User: The target is odorant binding protein C09 from Tenebrionidae.

Target sequence: MRASAVFLSSFIISIQAAAFNNPEDELRRSAACLEQSKVSSESIKNLQIGNFDDDERLKEYLFCVSKNAGYQDPAGHLQHEMIRLRFKGGRYSDDTINEVLQQCGHQKDTPQETAFQFMKCAYQNAFPRNYK

Starting minibinder: NEEELLEEDKKKYLKEAKIFVKEAKKEIAKNRPSPEERKKKEKEVEDIFKDYNPEAIFFFLLFIA

Structure prediction before any mutation:
Amino acid sequence: MRASAVFLSSFIISIQAAAFNNPEDELRRSAACLEQSKVSSESIKNLQIGNFDDDERLKEYLFCVSKNAGYQDPAGHLQHEMIRLRFKGGRYSDDTINEVLQQCGHQKDTPQETAFQFMKCAYQNAFPRNYK
Amino acid sequence: NEEELLEEDKKKYLKEAKIFVKEAKKEIAKNRPSPEERKKKEKEVEDIFKDYNPEAIFFFLLFIA
Repeated sequence: MRASAVFLSSFIISIQAAAFNNPEDELRRSAACLEQSKVSSESIKNLQIGNFDDDERLKEYLFCVSKNAGYQDPAGHLQHEMIRLRFKGGRYSDDTINEVLQQCGHQKDTPQETAFQFMKCAYQNAFPRNYK
Repeated sequence: NEEELLEEDKKKYLKEAKIFVKEAKKEIAKNRPSPEERKKKEKEVEDIFKDYNPEAIFFFLLFIA
């Protein structure tokens, strides 16, 4: 009886979370992080070629988007199951997702550093996509 | 061998990149910048995805959406 109630509550929470987020709202919230963090456009461009500027504004941007996407909670704790869902939606294999979480899923001294190091590590271990 | 981005994924990610730029311009406007500052910031966000390959756009979008 208790186990059944727990499963139902977890299932309902998961459905409600998915219903709250639509792609345009998520993109809007992440775009707002550009203004909030004051990150330079050059740092954002550098991310896309694998260069992670050691800059506090970039780290603040990455934490801001990480919270919006559900990769971290407000206290900065990495949300391993949400990360798994996001990478699964990006067509990553379970083996790649497991490796990313194992190698990159570590807390650092601050939420900003955690976001920065996670994304940098994930790029190194998962870019480009591996379907094998 | 490296995986390649599916063609349907490329089209989706280019569309999402356009939406991200559109939304970024709205956020710039909310902050009531001067006309000169607004023009500069809008050009900067328009250029975020210029000349990048689809794999890089995909990976960035994976983390922001």

All structures and binding effects here are computed predictions, with no experimental measurement behind them.

Is a candidate with A24L, F58M and I64T expected to keep, gain or lose binding? In the binder's first helix, Ala24 grazes target Ala31 and Leu34. In its third, Phe58 rests on target Gly90, Tyr92 and Arg129, while Ile64 meets target Val65 and Ser30, hydrogen-bonding to the latter through its backbone.

Expert: It is likely to lose a great deal, so the starting design remains the reference. Leu24 settles against target Ala31, Leu34 and Glu35, and Thr64 keeps the backbone bond while trading Val65 for Tyr61. Met58 only brushes target Arg129 and Tyr131. Losing the aromatic packing may be costly, but no replacement is tested alone.

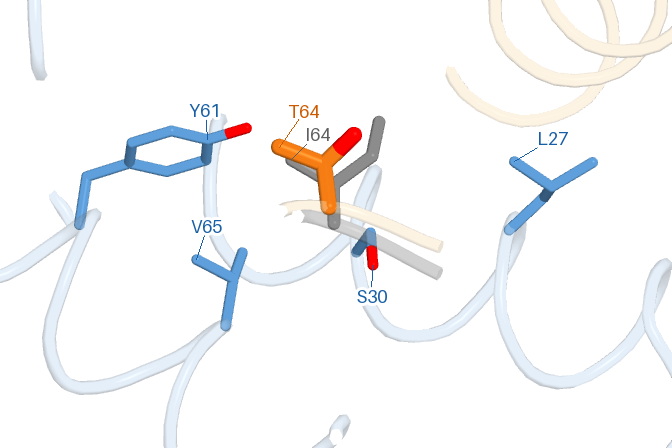
I64T near target Ser30, Tyr61 and Val65, with the old side chain gray, the new one orange and target residues blue. Only one of the repeated predictions is pictured each time, with dashes for its possible hydrogen bonds; a bond that most other predictions lack is treated as absent in the text.

User: Would E44I, Y52F and F63L together outcompete the reference? Binder Glu44, in helix two, skims target Ser41, loop residue Tyr52 has no lasting contact, and Phe63, in helix three, lies against target Tyr71, Phe118 and Met119.

Expert: No, plausibly they would lose by a wide margin. Ile44 gains target Ser41, and Phe52 takes over target Gln48 from binder Phe49. Leu63 retains only Met119, perhaps because it fills this aromatic pocket poorly, though the other replacements could contribute.

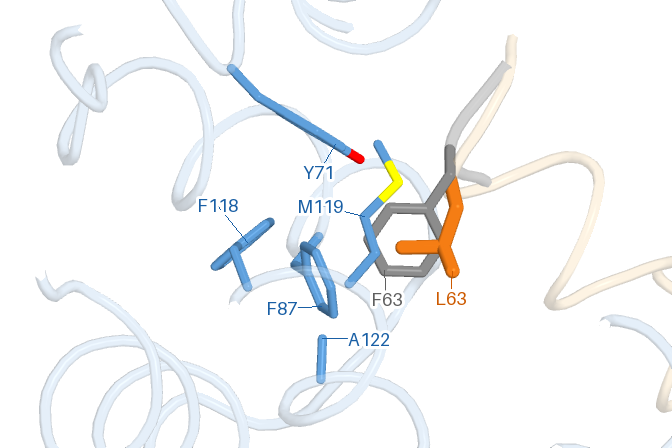
F63L among target Tyr71, Phe118 and Met119.

User: Imagine changing only L6Y, in helix one, where the leucine hardly reaches target Arg91 and Tyr131. How would affinity compare?

Expert: Predicted affinity is higher, and this becomes the reference. Tyr6 lies against target Tyr131, and binder Glu55 gains a salt bridge to target Arg129. The longer, flat side chain probably turns a glancing contact into useful aromatic packing.

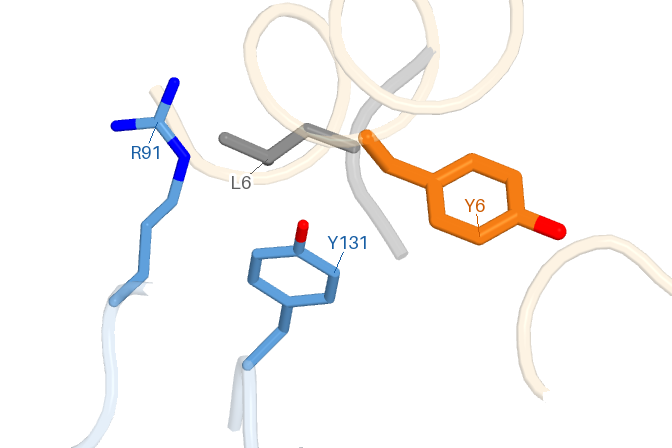
L6Y beside target Arg91 and Tyr131.

User: Would F58W help or hurt? The phenylalanine rests on target Gly90, Tyr92 and Arg129.

Expert: It is predicted to help, and is carried forward. Trp58 hydrogen-bonds to target Tyr92 and covers Ala122, Tyr123 and Phe127. Binder Phe59 gives up Ala122 and Tyr123 and the Glu55 salt bridge goes, but binder Pro54 gains target Phe127 and Asn53 bonds to the backbone of target Gln48. Tryptophan likely suits this site by combining a broad ring with a hydrogen-bond donor.

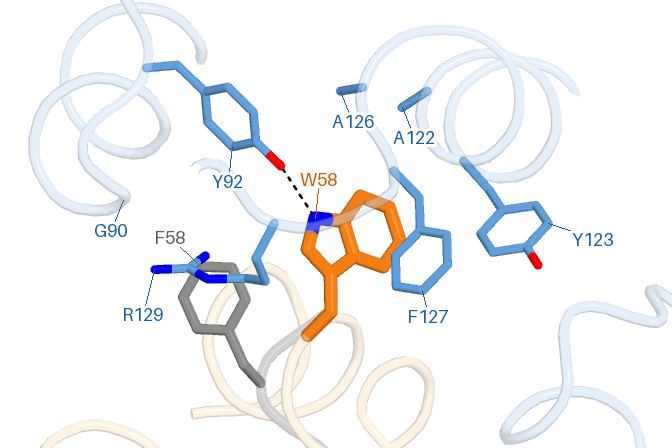
F58W with target Tyr92, Ala122, Tyr123 and Phe127.

User: Predict the consequence of E55Q for target engagement. This helix-three glutamate now sits against target Ile49, Tyr123 and Phe127.

Expert: Probably no change, so the reference stands. Gln55 touches the same residues with a similar shape, suggesting that the negative charge matters little here.

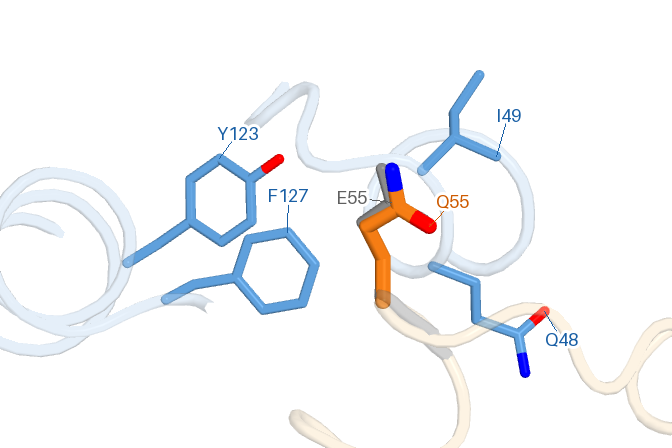
E55Q near target Ile49, Tyr123 and Phe127.

User: Comment on whether E16Y, E55Y and I64V together favour binding. Binder Glu16, in helix one, leans on target Leu27, and Glu55 on Ile49, Tyr123 and Phe127. Ile64 contacts target Tyr61 and Val65 and bonds to Ser30 through its backbone.

Expert: They favour predicted binding, and all enter the reference. Tyr16 stays on Leu27. Tyr55 adds target Gln48, Gly50 and a hydrogen bond to the Leu47 backbone, while binder Ala56 loses its hold on Gln48. Val64 keeps only the Ser30 bond. Rings may suit these largely nonpolar surfaces better than carboxylates, but the gain belongs to the set as a whole.

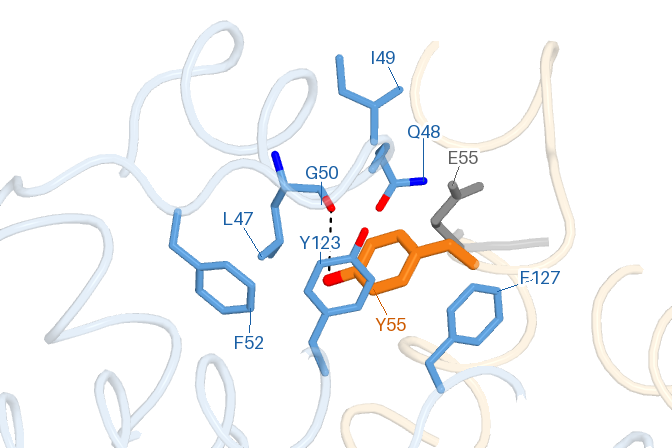
E55Y with target Leu47, Gln48, Ile49, Gly50, Tyr123 and Phe127.

User: Should I28T, I48V and F63L keep, gain or lose binding? Binder Ile28, in helix one, touches target Glu35. Ile48, in helix two, meets target Ile44 and makes a backbone hydrogen bond to Gln48. Phe63 now nestles against target Tyr71, Phe87 and Met119.

Expert: A large loss is likely, and none is kept. Thr28 hydrogen-bonds to Glu35, whose salt bridge passes from binder Lys41 to Arg32. Val48 touches target Ser41, Ile44 and Lys45 but drops the Gln48 bond. Leu63 swaps Phe87 for Val65. Both candidates with Leu63 fare badly, which casts suspicion on it without isolating it.

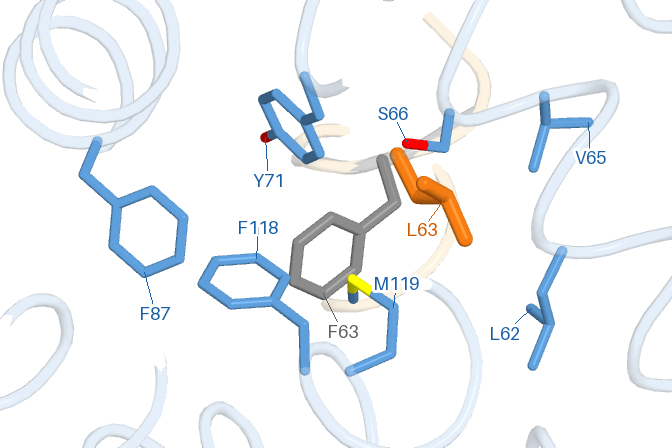
F63L near target Val65, Tyr71, Phe87 and Met119.

User: Would E23Y, F59I and F63I outcompete the reference? Binder Glu23, in helix one, lies on target Arg28. In helix three, Phe59 contacts target Leu47, Phe52, Leu62 and Met119, and Phe63 contacts Tyr71, Phe87 and Met119.

Expert: No, plausibly they would lose. Tyr23 keeps Arg28 and adds a hydrogen bond to target Glu24, but Ile59 scarcely reaches Leu47 and Ile63 holds only Met119. The shorter, branched side chains probably leave the hydrophobic pocket underfilled, although their separate effects are unknown.

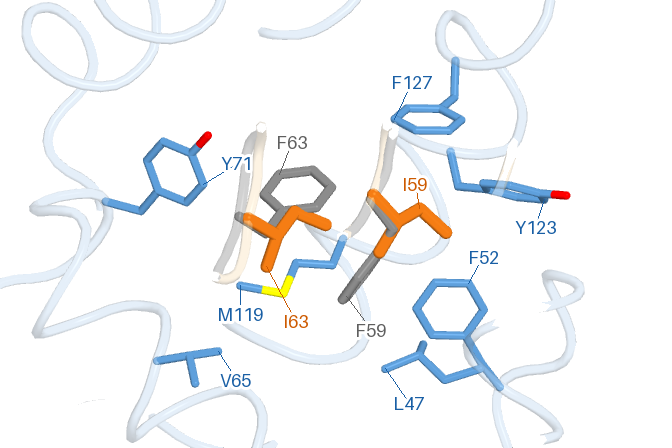
F59I and F63I among target Leu47, Phe52, Tyr71 and Met119.

User: Imagine the reference with only F60V. This helix-three phenylalanine now just grazes target Leu27. How would affinity compare?

Expert: Predicted affinity is lower, so Phe60 stays. Val60 has no stable target contact, and binder Phe59 loses target Phe52, while binder Ala56 and Ala65 gain contacts. The faint original contact hardly explains the drop; the ring may help position its neighbours.

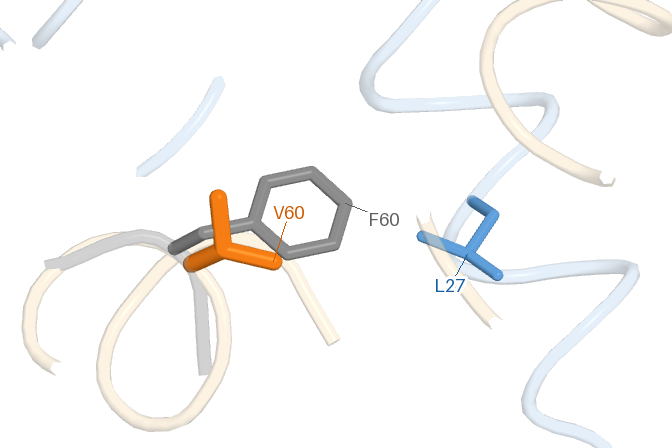
F60V near target Leu27.

User: Would K41E, I57L and F63Y help or hurt? Binder Lys41, in helix two, forms a salt bridge with target Glu35. In helix three, Ile57 brushes target Tyr131, and Phe63 sits against Tyr71, Phe87 and Met119.

Expert: They are predicted to hurt badly and are dropped. The binder shifts position, and none of the new residues holds a lasting target contact. Binder Arg32 now pairs with Glu35, while Ile28's packing and Asn31's hydrogen bond there disappear. Glu41 may repel Glu35, and the Tyr63 hydroxyl may not fit the pocket, but these causes cannot be separated.

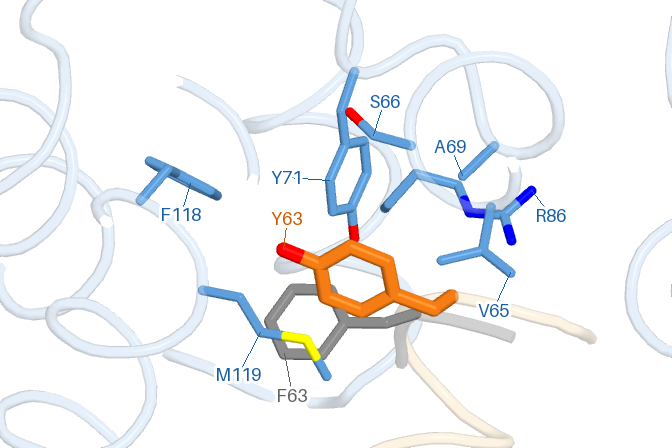
F63Y near target Tyr71, Phe118 and Met119.

User: Predict what E44N does to engagement. This helix-two glutamate rests against target Ser41.

Expert: Probably nothing changes, and the reference stays. Asn44 also rests on Ser41, so that contact seems to need neither the charge nor the extra length.

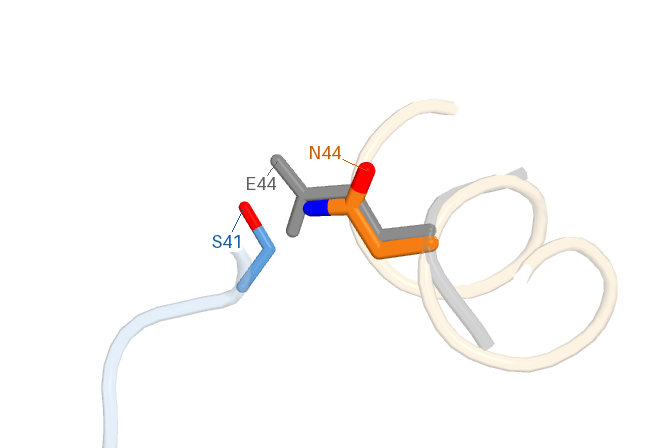
E44N beside target Ser41.

User: Comment on whether Y55G favours or disfavours binding. The tyrosine bonds to the backbone of target Leu47 and spreads over Gln48, Ile49, Gly50, Tyr123 and Phe127.

Expert: The prediction is neither, and Tyr55 remains. Gly55 only skims Gln48 and Phe127, and binder Ile48 and Asn53 lose their hydrogen bonds to Gln48. New packing by binder Ile48 on target Leu34 and Ser41, and by Ala56 on Gln48, may compensate. Despite its extensive contacts, the tyrosine appears dispensable.

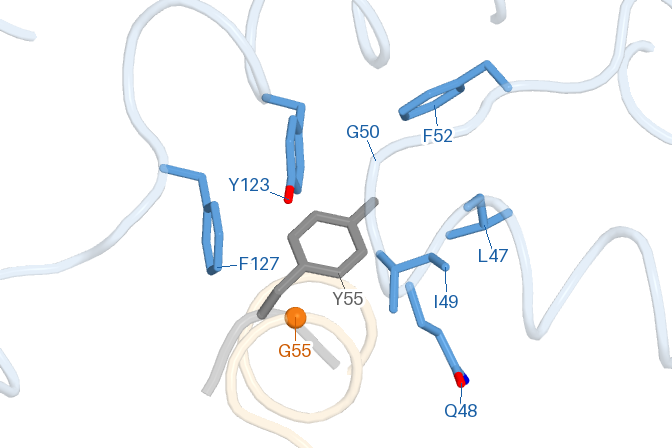
Y55G with target Leu47, Gln48, Ile49, Tyr123 and Phe127.

User: Is Y55V, replacing that same tyrosine, expected to keep, gain or lose binding?

Expert: It is likely to keep it, leaving the reference unchanged. Val55 retains target Gln48, Ile49, Tyr123 and Phe127 but not Gly50 or the Leu47 bond. Binder Ala56 and Ala65 gain backbone hydrogen bonds to target Gln48 and Arg86, respectively. The position looks tolerant, so the earlier joint gain may owe more to E16Y or I64V.

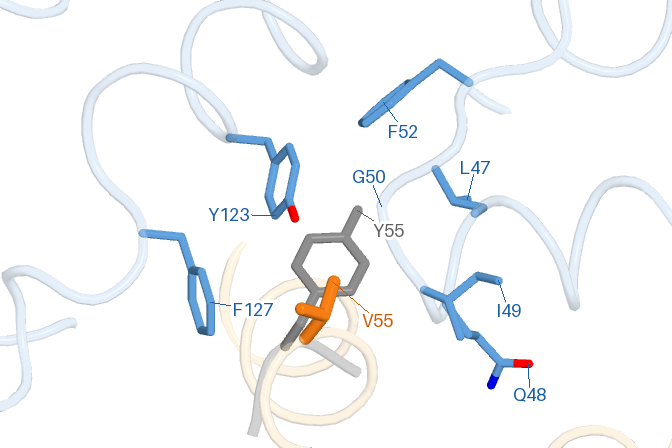
Y55V with target Gln48, Ile49, Tyr123 and Phe127.

User: Would L5R outcompete the reference? This helix-one leucine lies against target Arg91 and Tyr131.

Expert: No, plausibly it would lose. Arg5 still touches Arg91 but leaves Tyr131, and binder Ile48 loses its bond to target Gln48. Placing a positive charge beside Arg91 probably adds repulsion to the lost hydrophobic contact.

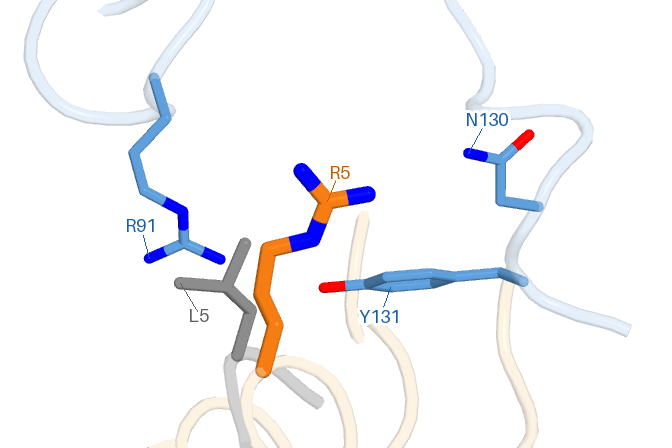
L5R near target Arg91 and Tyr131.

User: Imagine only K22I, at a helix-one lysine with no persistent target contact. How would affinity compare?

Expert: Computed affinity is roughly unchanged, and the reference stands. Ile22 makes no persistent contact either, which probably explains why removing the charge matters so little.

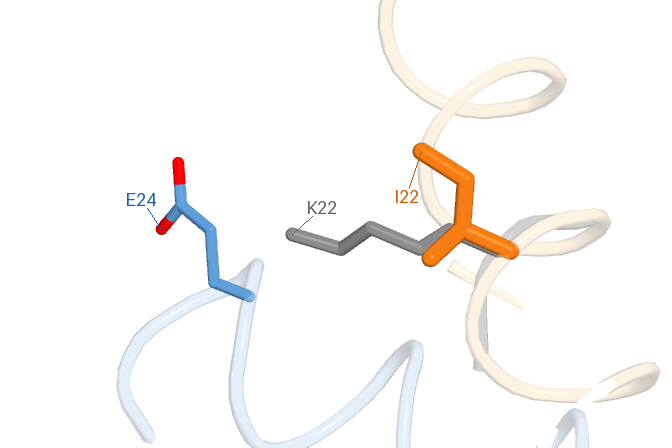
K22I with target Glu24.

User: Would E2M, Y6I and A56H help or hurt? Binder Glu2 and Tyr6, in helix one, both lean on target Tyr131, while Ala56, in helix three, barely meets target Gln48.

Expert: They are predicted to hurt, and none is adopted. Met2 adds target Lys132, Ile6 stays on Tyr131, His56 hydrogen-bonds to Gln48, and binder Trp58 gains target Ala126. These contacts do not explain the decline. Losing the Tyr6 ring is one possibility, given its earlier benefit.

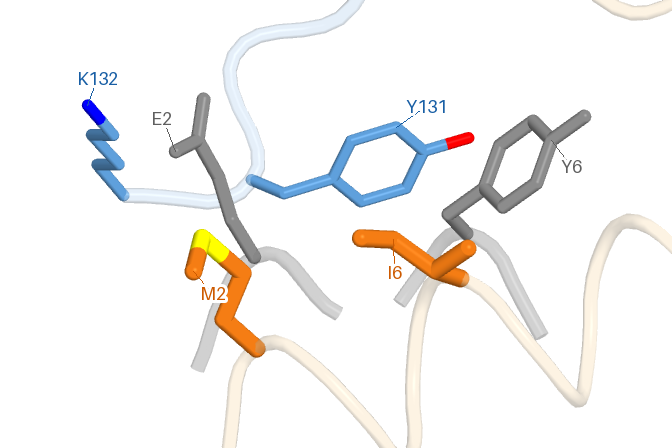
E2M and Y6I beside target Tyr131 and Lys132.

User: Predict the consequence of E27H for engagement. This helix-one glutamate rests on target Ala32.

Expert: Probably much weaker engagement, so Glu27 stays. His27 keeps Ala32 and adds target Glu35, and binder Asp9 gains a salt bridge to target Arg129. Farther away, binder Ile48 and Tyr55 lose their contacts with target Gln48, and Pro54 leaves target Phe127. The ring may disturb how the binder sits, but the local contacts do not account for so large a loss.

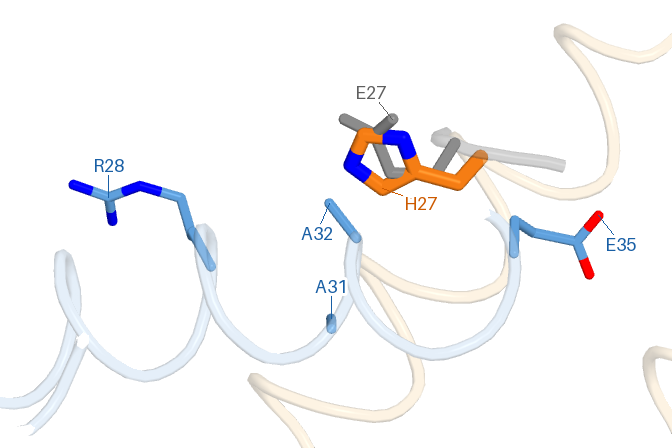
E27H near target Arg28, Ala32 and Glu35.

User: Which design is best overall, and what does this target want?

Expert: The best carries L6Y, E16Y, E55Y, F58W and I64V. It is predicted to bind far better than the start, with a confidently modelled interface.

Final sequence: NEEELYEEDKKKYLKYAKIFVKEAKKEIAKNRPSPEERKKKEKEVEDIFKDYNPYAIWFFLLFVA

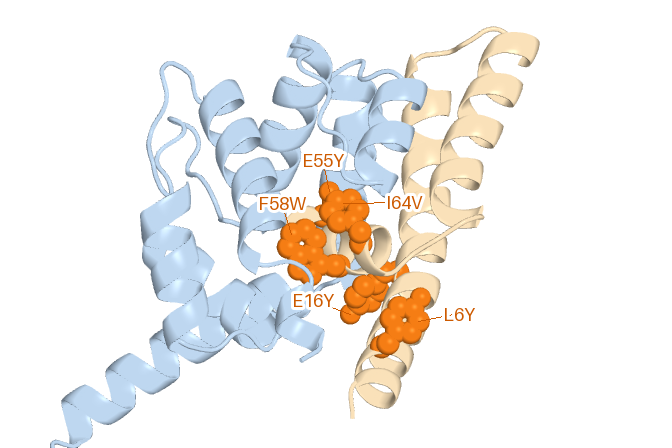
The whole final complex, with the target pale blue, the binder pale orange and side chains that differ from the start as orange spheres.

The predictions favour an aromatic third helix. Binder Trp58 bonds to target Tyr92 and covers Tyr123 and Phe127, Phe59 fills the space by target Leu47 and Phe52, and Phe63 sits against target Tyr71, Phe87 and Met119. Every candidate replacing Phe59 or Phe63 fares worse, though always alongside other changes. Phe60 is worth keeping despite little direct contact.

Along the first helix, they favour nonpolar Leu5 and aromatic Tyr6 against target Tyr131, with Asp9 pairing with target Arg91. Binder Tyr16, Ile19 and Phe20 cover target Leu27, while Asn31 and helix-two Lys41 supply polar partners for target Glu35. Binder positions 22, 44 and 55 tolerate the replacements tried.

The predictions argue against shrinking the third helix's phenylalanines, putting histidine at binder position 27, and placing like charges beside target Arg91 or, less certainly, Glu35.